Minibinder design against ribosomal protein bL9

The target is large ribosomal subunit protein bL9 from a bacterium of the Parcubacteria group, and the sequence used may cover just one domain of it.

Target sequence: MQVILRKQVEKLGHAGDVKDVSSGYFRNFLFPRGLAHLATAAGLEQAKRMQRDAAYQHAKDQEAFAMFLEALQKEQIVILRKATDEGHLFGSVTEADIVSALAGKGHNLDEKHIHLEAHIKELGTYPVTVIFDDMVTGIISITVERDQSPSQK

The starting design is a 63-residue minibinder of three helices: SRVEHAVAMAKVYLGLAGNPKQLRRGIRRVRRALERADDDDDDEEIRELRELLRRLEREARRQ

Backbone model:
């Protein structure tokens, strides 16, 4: 019999999965514990439509992100920071600082899509990874330059 | 969460506002996410998503 999982069930699946199980397993284990309900024919068809709609939406989001990433890779992004004579920053450049710099150039990117292994602590040019998902990723170039504003050294 | 992901994508579509097709797609994407939001979704994220929708709609009026 086909059932729709309500919760994660070890070795069976996750919430929302449609699984084929024995009637005894359903009646004696899954149903009494609120872990699954019967999959009606209408419910199964609705679940298939929802899965197709989600996949379609994800594919469109991938397309939009790839277009945005391509445009972003054509930009020269420069962050000005105060640094020692040796080029060491007094603070660091974080994912949030990169988001702010991009926003100043009119590019809106959520911080969740930026992957830094370590915050930037020195002047220079750095490859920064931008990730939408496993299939849509790219590298942008971020340059941290000395702020030449008149201030104490 | 579905609202958090929609917020992230709304920002992407806003960056593509010079492309009328992508701008319209972004507006539709965000409106659908707001229609599907429920009590389990974070109120602050929903508020942010509504603000991003207003920005997208403003860009559409400039077209």
């Amino acid at each position: 019999m086909q059932v729709i999982l309500r919760k994660q069930v070890e070795k069976l699946g996750h919430a929302g999965d449609v699984k084929d199980v024995s009637s005894g397993y359903f009646r004696n284990f899954l149903f009494p514990r609120g872990l699954a309900h019967l999959a009606t024919a209408a419910g199964l068809e609705q679940a298939k439509r929802m899965q197709r709609d989600a996949a379609y939406q994800h594919a469109k989001d991938q397309e939009a992100f790839a277009m945005f990433l391509e445009a972003l890779q054509k930009e020269q992004i420069v962050i000005l920071r105060k640094a020692t004579d040796e080029g060491h920053l007094f603070g660091s450049v974080t994912e949030a600082d990169i988001v702010s710099a991009l926003a100043g150039k009119g590019h809106n990117l959520d911080e969740k899509h930026i992957h830094l292994e370590a915050h930037i602590k020195e002047l220079g040019t750095y490859p920064v990874t931008v990730i939408f998902d496993d299939m849509v990723t790219g590298i942008i170039s971020i340059t941290v330059e000395r702020d030449q504003s008149p201030s104490q050294k | 969460s579905r609202v958090e992901h929609a917020v992230a994508m709304a920002k992407v579509y806003l960056g593509l506002a010079g492309n009328p097709k992508q701008l319209r797609r972004g507006i539709r994407r965000v409106r659908r996410a707001l229609e599907r939001a429920d009590d389990d979704d974070d109120d602050e994220e929903i508020r942010e998503l509504r603000e991003l929708l207003r920005r997208l709609e403003r860009e559409a009026r400039r077209q």

The site has two sides. One is a helical stretch of the target, where polar Gln57, Lys60, Asp61 and Glu63 lead into nonpolar Ala64, Phe65, Met67 and Phe68. The other is the loop from Gly106 to Asp110, followed by Lys112 and His113. The target's Phe132 contributes from a strand.

In the starting design, binder helix 1 lays Met9, Val12, Tyr13 and Leu16 against the nonpolar residues. Its His5 and Tyr13 hydrogen-bond to the target's Asp61, and its Lys11 pairs with Asp110. From binder helix 2, Gln22 rests on the target's Met67, while Arg25 and Arg29 form salt bridges with Glu63 and Asp61, respectively.

All structures and changes in binding described here come from computation, and none has been measured. Each mutant is made from the running best, initially the starting design, and compared with it. Mutations are always in the binder.

Mutant 1. Glu48→Gln is predicted to be tolerated, with essentially no change in binding. The position lies in helix 3, and neither side chain makes a lasting contact with the target. Removing a charge this far from the interface appears to matter little. The starting design remains the running best.

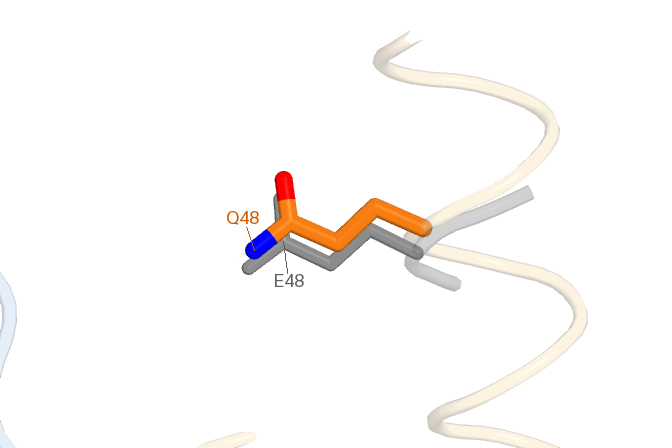
Glu48→Gln, with no target residue near enough to draw; in the close-ups the old side chain is gray, the new one orange and target residues blue. In every panel, a dashed line is a polar contact in that particular model; the text follows the consensus of the predictions, so the two can differ.

Mutant 2. Leu14→Ser is expected to reduce affinity. In helix 1, Leu14 only grazes the target's Asn108, yet with serine the model cannot place the binder reliably. So faint a contact hardly explains the loss. Leucine favors a helix more than serine does, and it may help hold the binder in shape. Leu14 is kept.

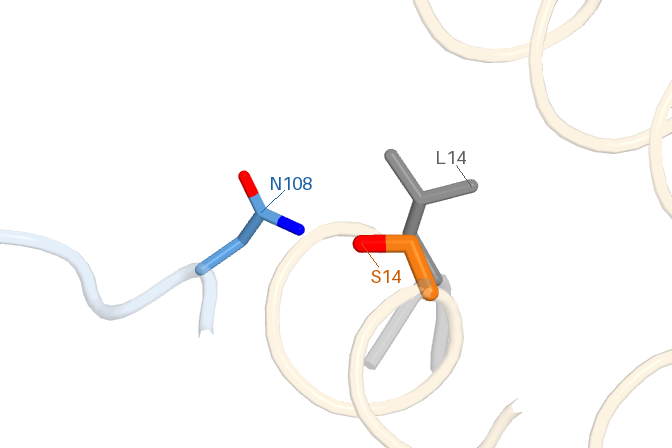
Leu14→Ser laid onto the earlier design's pose, beside target Asn108.

Mutant 3. With Arg29→His, predicted affinity falls. Arg29 reaches from helix 2 to lie against the target's Gln57 and form a salt bridge with Asp61, whereas the mutant has no dependable binding position. Histidine is shorter and mostly uncharged at neutral pH, so it probably cannot replace that ion pair. The arginine stays.

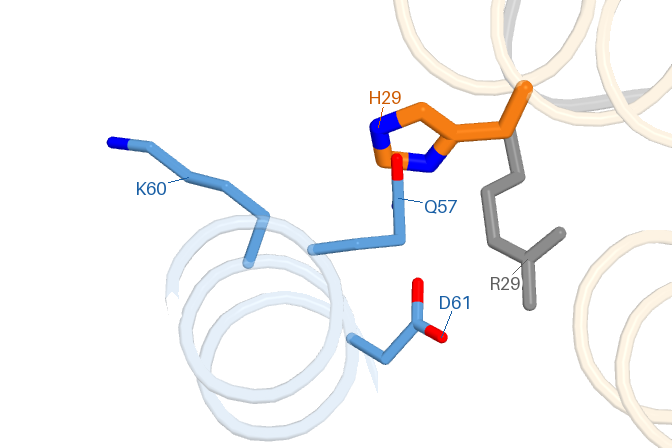
Arg29→His laid onto the earlier design's pose, with target Gln57, Lys60 and Asp61.

Mutant 4. Asn19→Pro is predicted to be damaging. Asn19 sits in the loop between helices 1 and 2 and just brushes the target's Met67, and the proline version yields no trustworthy complex. Proline restricts the backbone and has no amide hydrogen, so it may disturb the turn that positions the two helices. The mutation is dropped.

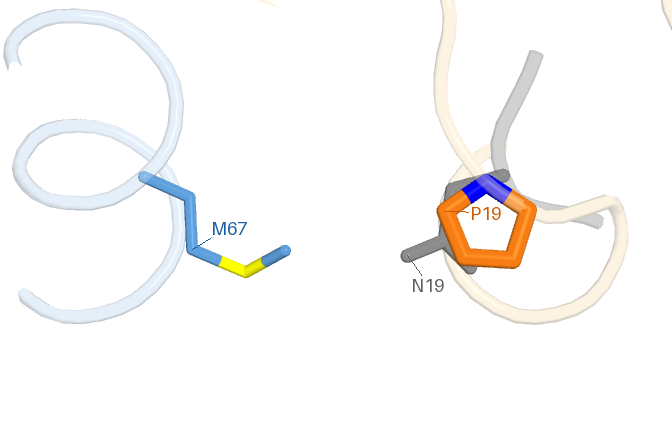
Asn19→Pro laid onto the earlier design's pose, near target Met67.

Mutant 5. Arg55→His leaves predicted affinity about where it was. Arg55, in helix 3, has a marginal contact with the target's Asn108, and histidine has no persistent one. Elsewhere, the binder's Glu4 gains a salt bridge with the target's Lys112, but there is no net benefit. The running best is unchanged.

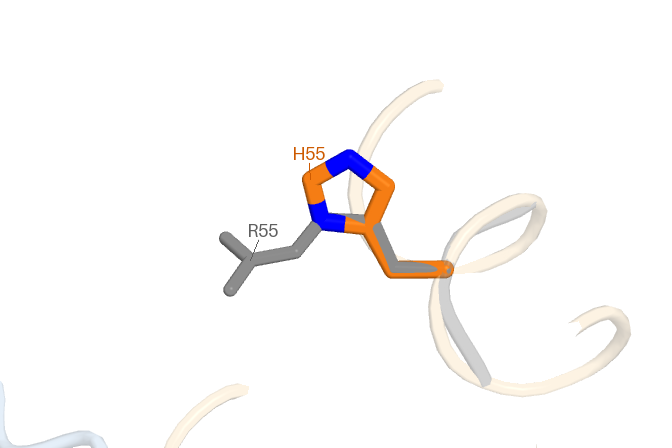
Arg55→His, with the old binder laid onto the new pose and no target residue close enough to draw.

Mutant 6. Val12→Ile is expected to enhance affinity. From the middle of helix 1, valine contacts the target's Ala64, Phe65 and Phe68. Isoleucine keeps both phenylalanines, although the Ala64 contact is not seen in this structure. It has valine's branched shape with one more carbon, and plausibly fills the space against the aromatic rings more completely. This mutant becomes the running best.

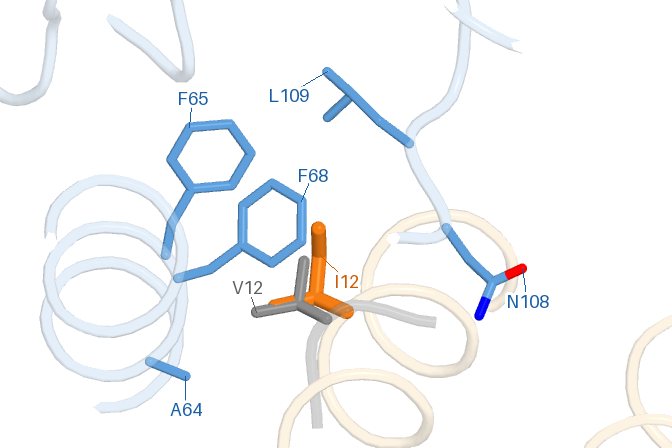
Val12→Ile among target Ala64, Phe65, Phe68, Asn108 and Leu109.

Mutant 7. Ile12→Ser is predicted to weaken binding greatly. Isoleucine's packing against the target's Phe65 and Phe68 gives way to a complex the model cannot settle on. A small hydroxyl-bearing side chain would leave a gap and put a polar group against nonpolar rings, which is the likely cause. Ile12 is retained.

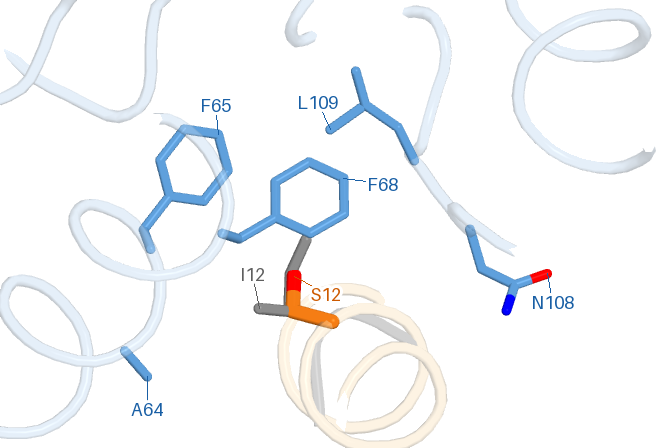
Ile12→Ser laid onto the earlier design's pose, with target Ala64, Phe65, Phe68, Asn108 and Leu109.

Mutant 8. The Gln22→His mutant is less likely to bind, by the model. Both residues lie against the target's Met67 from helix 2, so the contacts do not account for the difference. A rigid ring may adapt to that surface less well than a flexible chain. The running best keeps its glutamine.

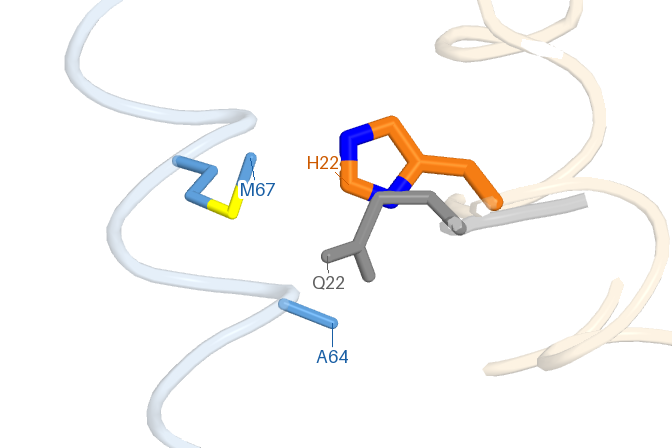
Gln22→His next to target Ala64 and Met67.

Mutant 9. Arg29→His, now in the design carrying Ile12, is expected to reduce affinity sharply. Here the arginine lies against the target's Gln57 and Asp61 and still pairs with the Asp61 carboxylate. With histidine the binder's placement is again uncertain, so Ile12 does not appear to make the salt bridge dispensable. The mutation is rejected.

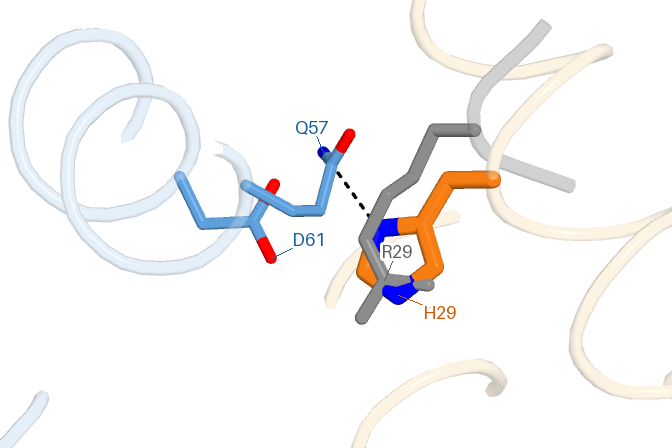
Arg29→His with target Gln57 and Asp61.

Mutant 10. Predicted affinity falls steeply with Arg29→Phe. Phenylalanine offers bulk but neither charge nor hydrogen-bond donors to the target's Gln57 and Asp61, and no convincing complex emerges. Covering this polar patch is apparently no substitute for pairing with its charge. Arg29 remains.

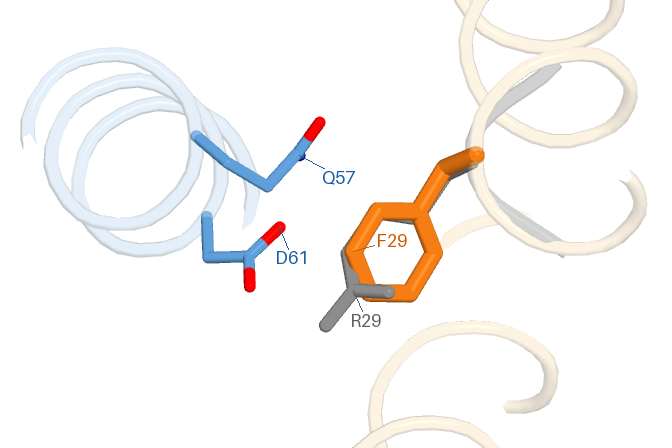
Arg29→Phe laid onto the earlier design's pose, facing target Gln57 and Asp61.

Mutant 11. Glu4→Lys is predicted to weaken binding. Near the start of helix 1, glutamate lightly touches the target's Lys112, while lysine finds no steady partner. The binder's Ile12 regains contact with the target's Ala64, but this does not compensate. The reversal puts like charges near each other and removes an acid from the helix's amino end, where acids are stabilizing, and either could contribute. Glu4 is kept.

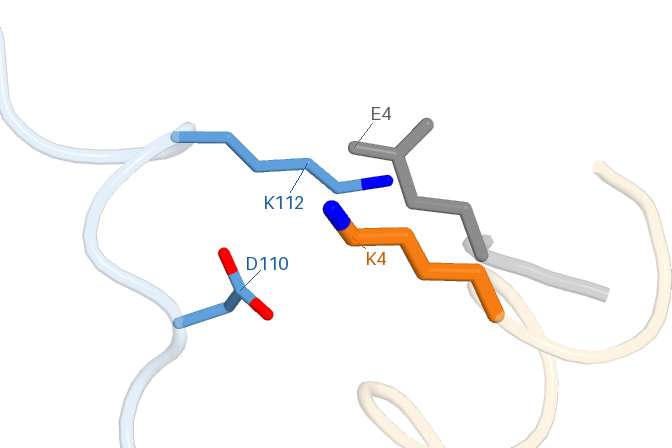
Glu4→Lys near target Asp110 and Lys112.

Mutant 12. Gly15→Ile is predicted to be highly damaging. Gly15, in helix 1, sits just within reach of the target's loop residues Gly106 and Asn108. With isoleucine the model loses any clear docking arrangement. A nonpolar side chain that branches close to the backbone may crowd this loop while offering nothing to its polar groups. The mutation is not carried forward.

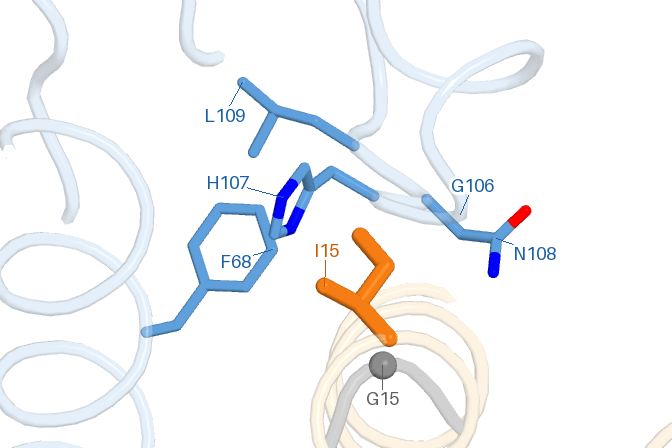
Gly15→Ile laid onto the earlier design's pose, with target Phe68 and the loop from Gly106 to Leu109.

Mutant 13. Gln22→Val and Arg29→Asp together make a design far less likely to bind, by the model. These helix 2 positions previously contacted the target's Met67 and its Gln57 and Asp61, respectively, and the mutant cannot be placed with any certainty. Aspartate would face Asp61 with a like charge, which fits the other losses at position 29, but the effect of valine cannot be separated out. Neither mutation is kept.

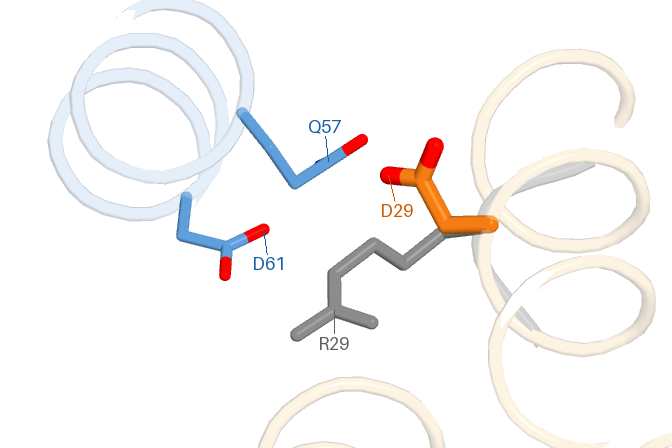
Arg29→Asp from the double mutant, laid onto the earlier design's pose, with target Gln57 and Asp61.

Mutant 14. Arg29→Ala is expected to reduce affinity severely. Alanine is too short to reproduce arginine's contacts with the target's Gln57 and Asp61, and the modelled complex is unreliable. Because alanine suits a helix and is unlikely to clash, this result points to the loss of arginine itself as the problem common to all these replacements. The running best stands.

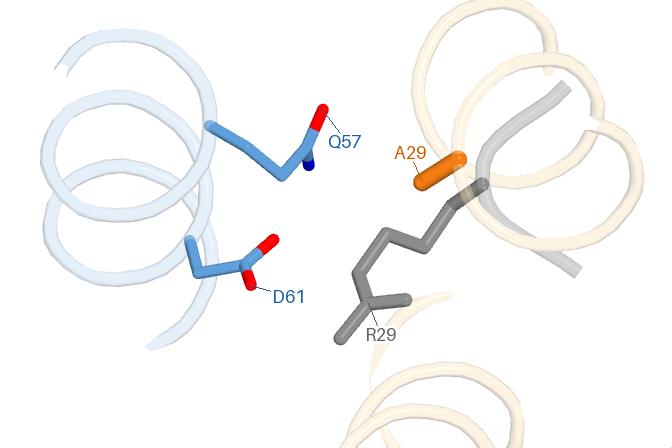
Arg29→Ala opposite target Gln57 and Asp61.

Mutant 15. Combining Met9→Glu with Leu14→Asp is predicted to weaken binding drastically. In helix 1, Met9 lies against the target's Asp61 and Phe132, and Leu14 skims Asn108. The double mutant has no well-defined bound position. Glutamate would bring a negative charge next to an acid and an aromatic ring, while aspartate is a poor helix former at a position where serine already fared badly. Either or both could be responsible, and both are discarded.

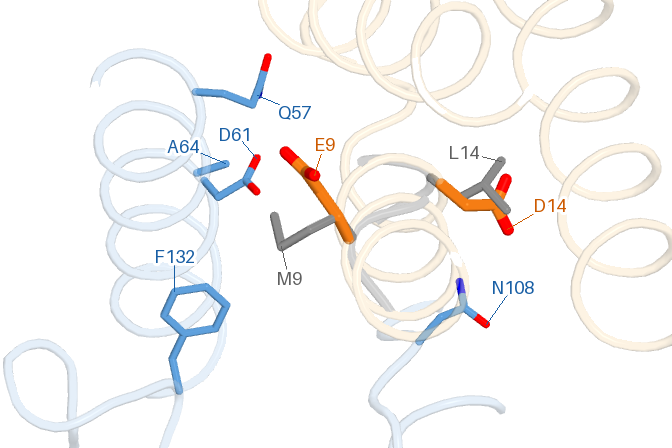
Met9→Glu and Leu14→Asp laid onto the earlier design's pose, with target Gln57, Asp61, Ala64, Asn108 and Phe132.

Mutant 16. For Glu4→Tyr, predicted affinity falls. Where glutamate only brushed the target's Lys112, tyrosine leans on it and hydrogen-bonds to Asp110. However, the binder's neighboring His5 loses its hydrogen bond to the target's Asp61. That loss, or the removal of the negative charge as in the lysine mutant, may outweigh the gains. New contacts alone do not make a better design, and Glu4 stays.

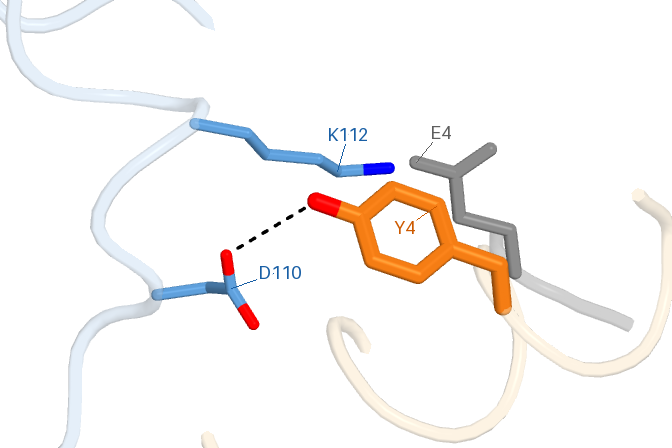
Glu4→Tyr beside target Asp110 and Lys112.

Mutant 17. Ala8→Ser with Gln22→Met is expected to enhance affinity substantially. In the running best, Ala8 of helix 1 has only glancing contact with the target's Lys112 and His113. Serine sits against Asp110 and hydrogen-bonds to His113. In helix 2, methionine keeps glutamine's contact with the target's Met67 and adds Ala64. The binder's Arg25 also settles against the target's Lys60 and hydrogen-bonds to its backbone. A small hydroxyl suits the polar edge of the site and a flexible nonpolar chain suits the hydrophobic patch, but neither mutation is tested alone, so the credit belongs to the pair. Both enter the running best.

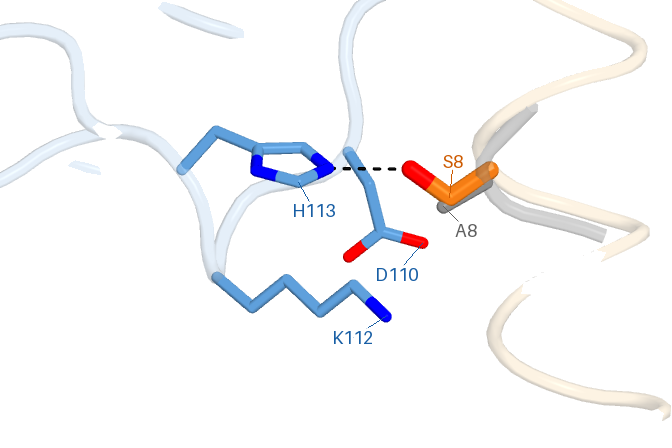
Ala8→Ser from the double mutant, with target Asp110, Lys112 and His113.

Mutant 18. Gly15→Asn is predicted to be advantageous. Glycine has no consistent target contact in the current design. Asparagine reaches the target's Phe68, His107 and Asn108, and hydrogen-bonds to both the backbone and the side chain of Asn108. Set beside the isoleucine result, this suggests that there is room for a side chain here if its shape and polar groups match the loop. The mutant is the new running best.

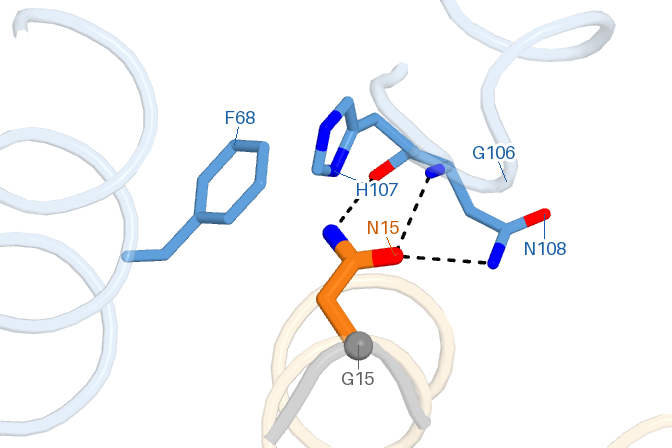
Gly15→Asn with target Phe68, Gly106, His107 and Asn108.

Mutant 19. With Ile12→Glu, predicted affinity drops heavily. Isoleucine is nestled against the target's Ala64, Phe65 and Phe68, while the glutamate version has no credible docked structure. Burying a carboxylate among these residues would strip its water without supplying a countercharge. As with serine, the inference is that this position needs a nonpolar side chain. Ile12 is kept.

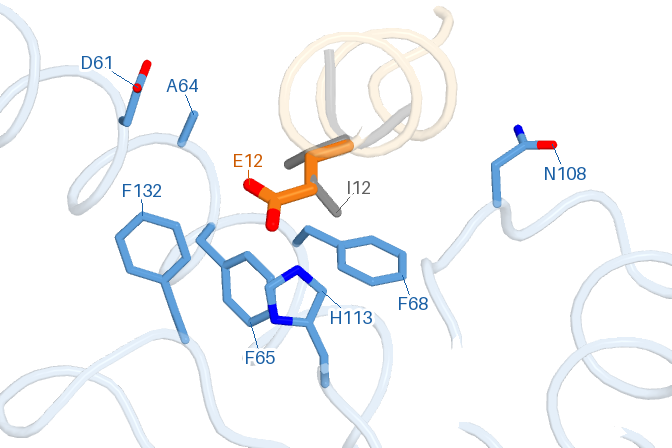
Ile12→Glu laid onto the earlier design's pose, with target residues including Ala64, Phe65, Phe68 and Phe132.

The best design overall is mutant 18, which carries Ala8→Ser, Val12→Ile, Gly15→Asn and Gln22→Met. It is predicted to bind far better than the starting design, and its interface is modelled with confidence.

Final sequence: SRVEHAVSMAKIYLNLAGNPKMLRRGIRRVRRALERADDDDDDEEIRELRELLRRLEREARRQ

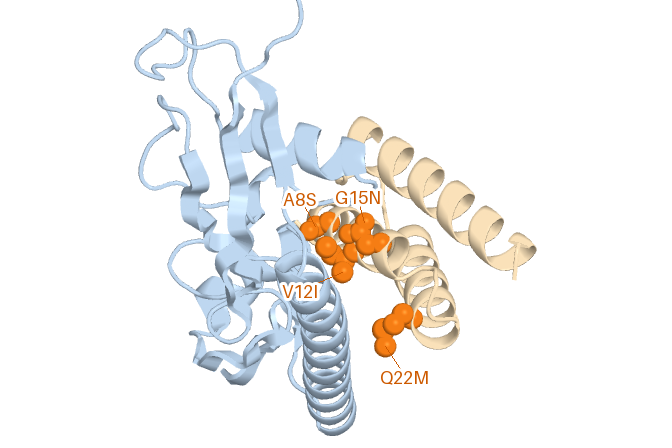
The whole final complex, with the target pale blue, the binder pale orange and the side chains that differ from the start as orange spheres.

The predictions favor a binder that covers the target's Ala64, Phe65, Met67 and Phe68 with nonpolar side chains. Binder position 12 is central, and isoleucine is the best residue tried there. Leu16 and Met22 extend the cover over the target's Met67, and Met9 meets Phe132, although their individual contributions are not isolated.

Around this core, the predictions favor well-matched polar partners. The clearest is the binder's Arg29, paired with the target's Asp61, for which no replacement tried is tolerated. Asparagine at binder position 15 suits the target's Asn108, and serine at position 8, adopted together with Met22, hydrogen-bonds to His113. The final interface also retains the binder's Tyr13 against Asp61, Lys11 against Asp110 and Arg25 against Glu63, none of which is varied.

The predictions argue against serine or a negative charge at binder position 12, isoleucine at 15, histidine at 22 and proline at 19. They also favor leaving Glu4 and Leu14 in place, even though both have little contact with the target. The two mutations tried in helix 3, at positions 48 and 55, make little predicted difference, and the modelled interface rests on helices 1 and 2.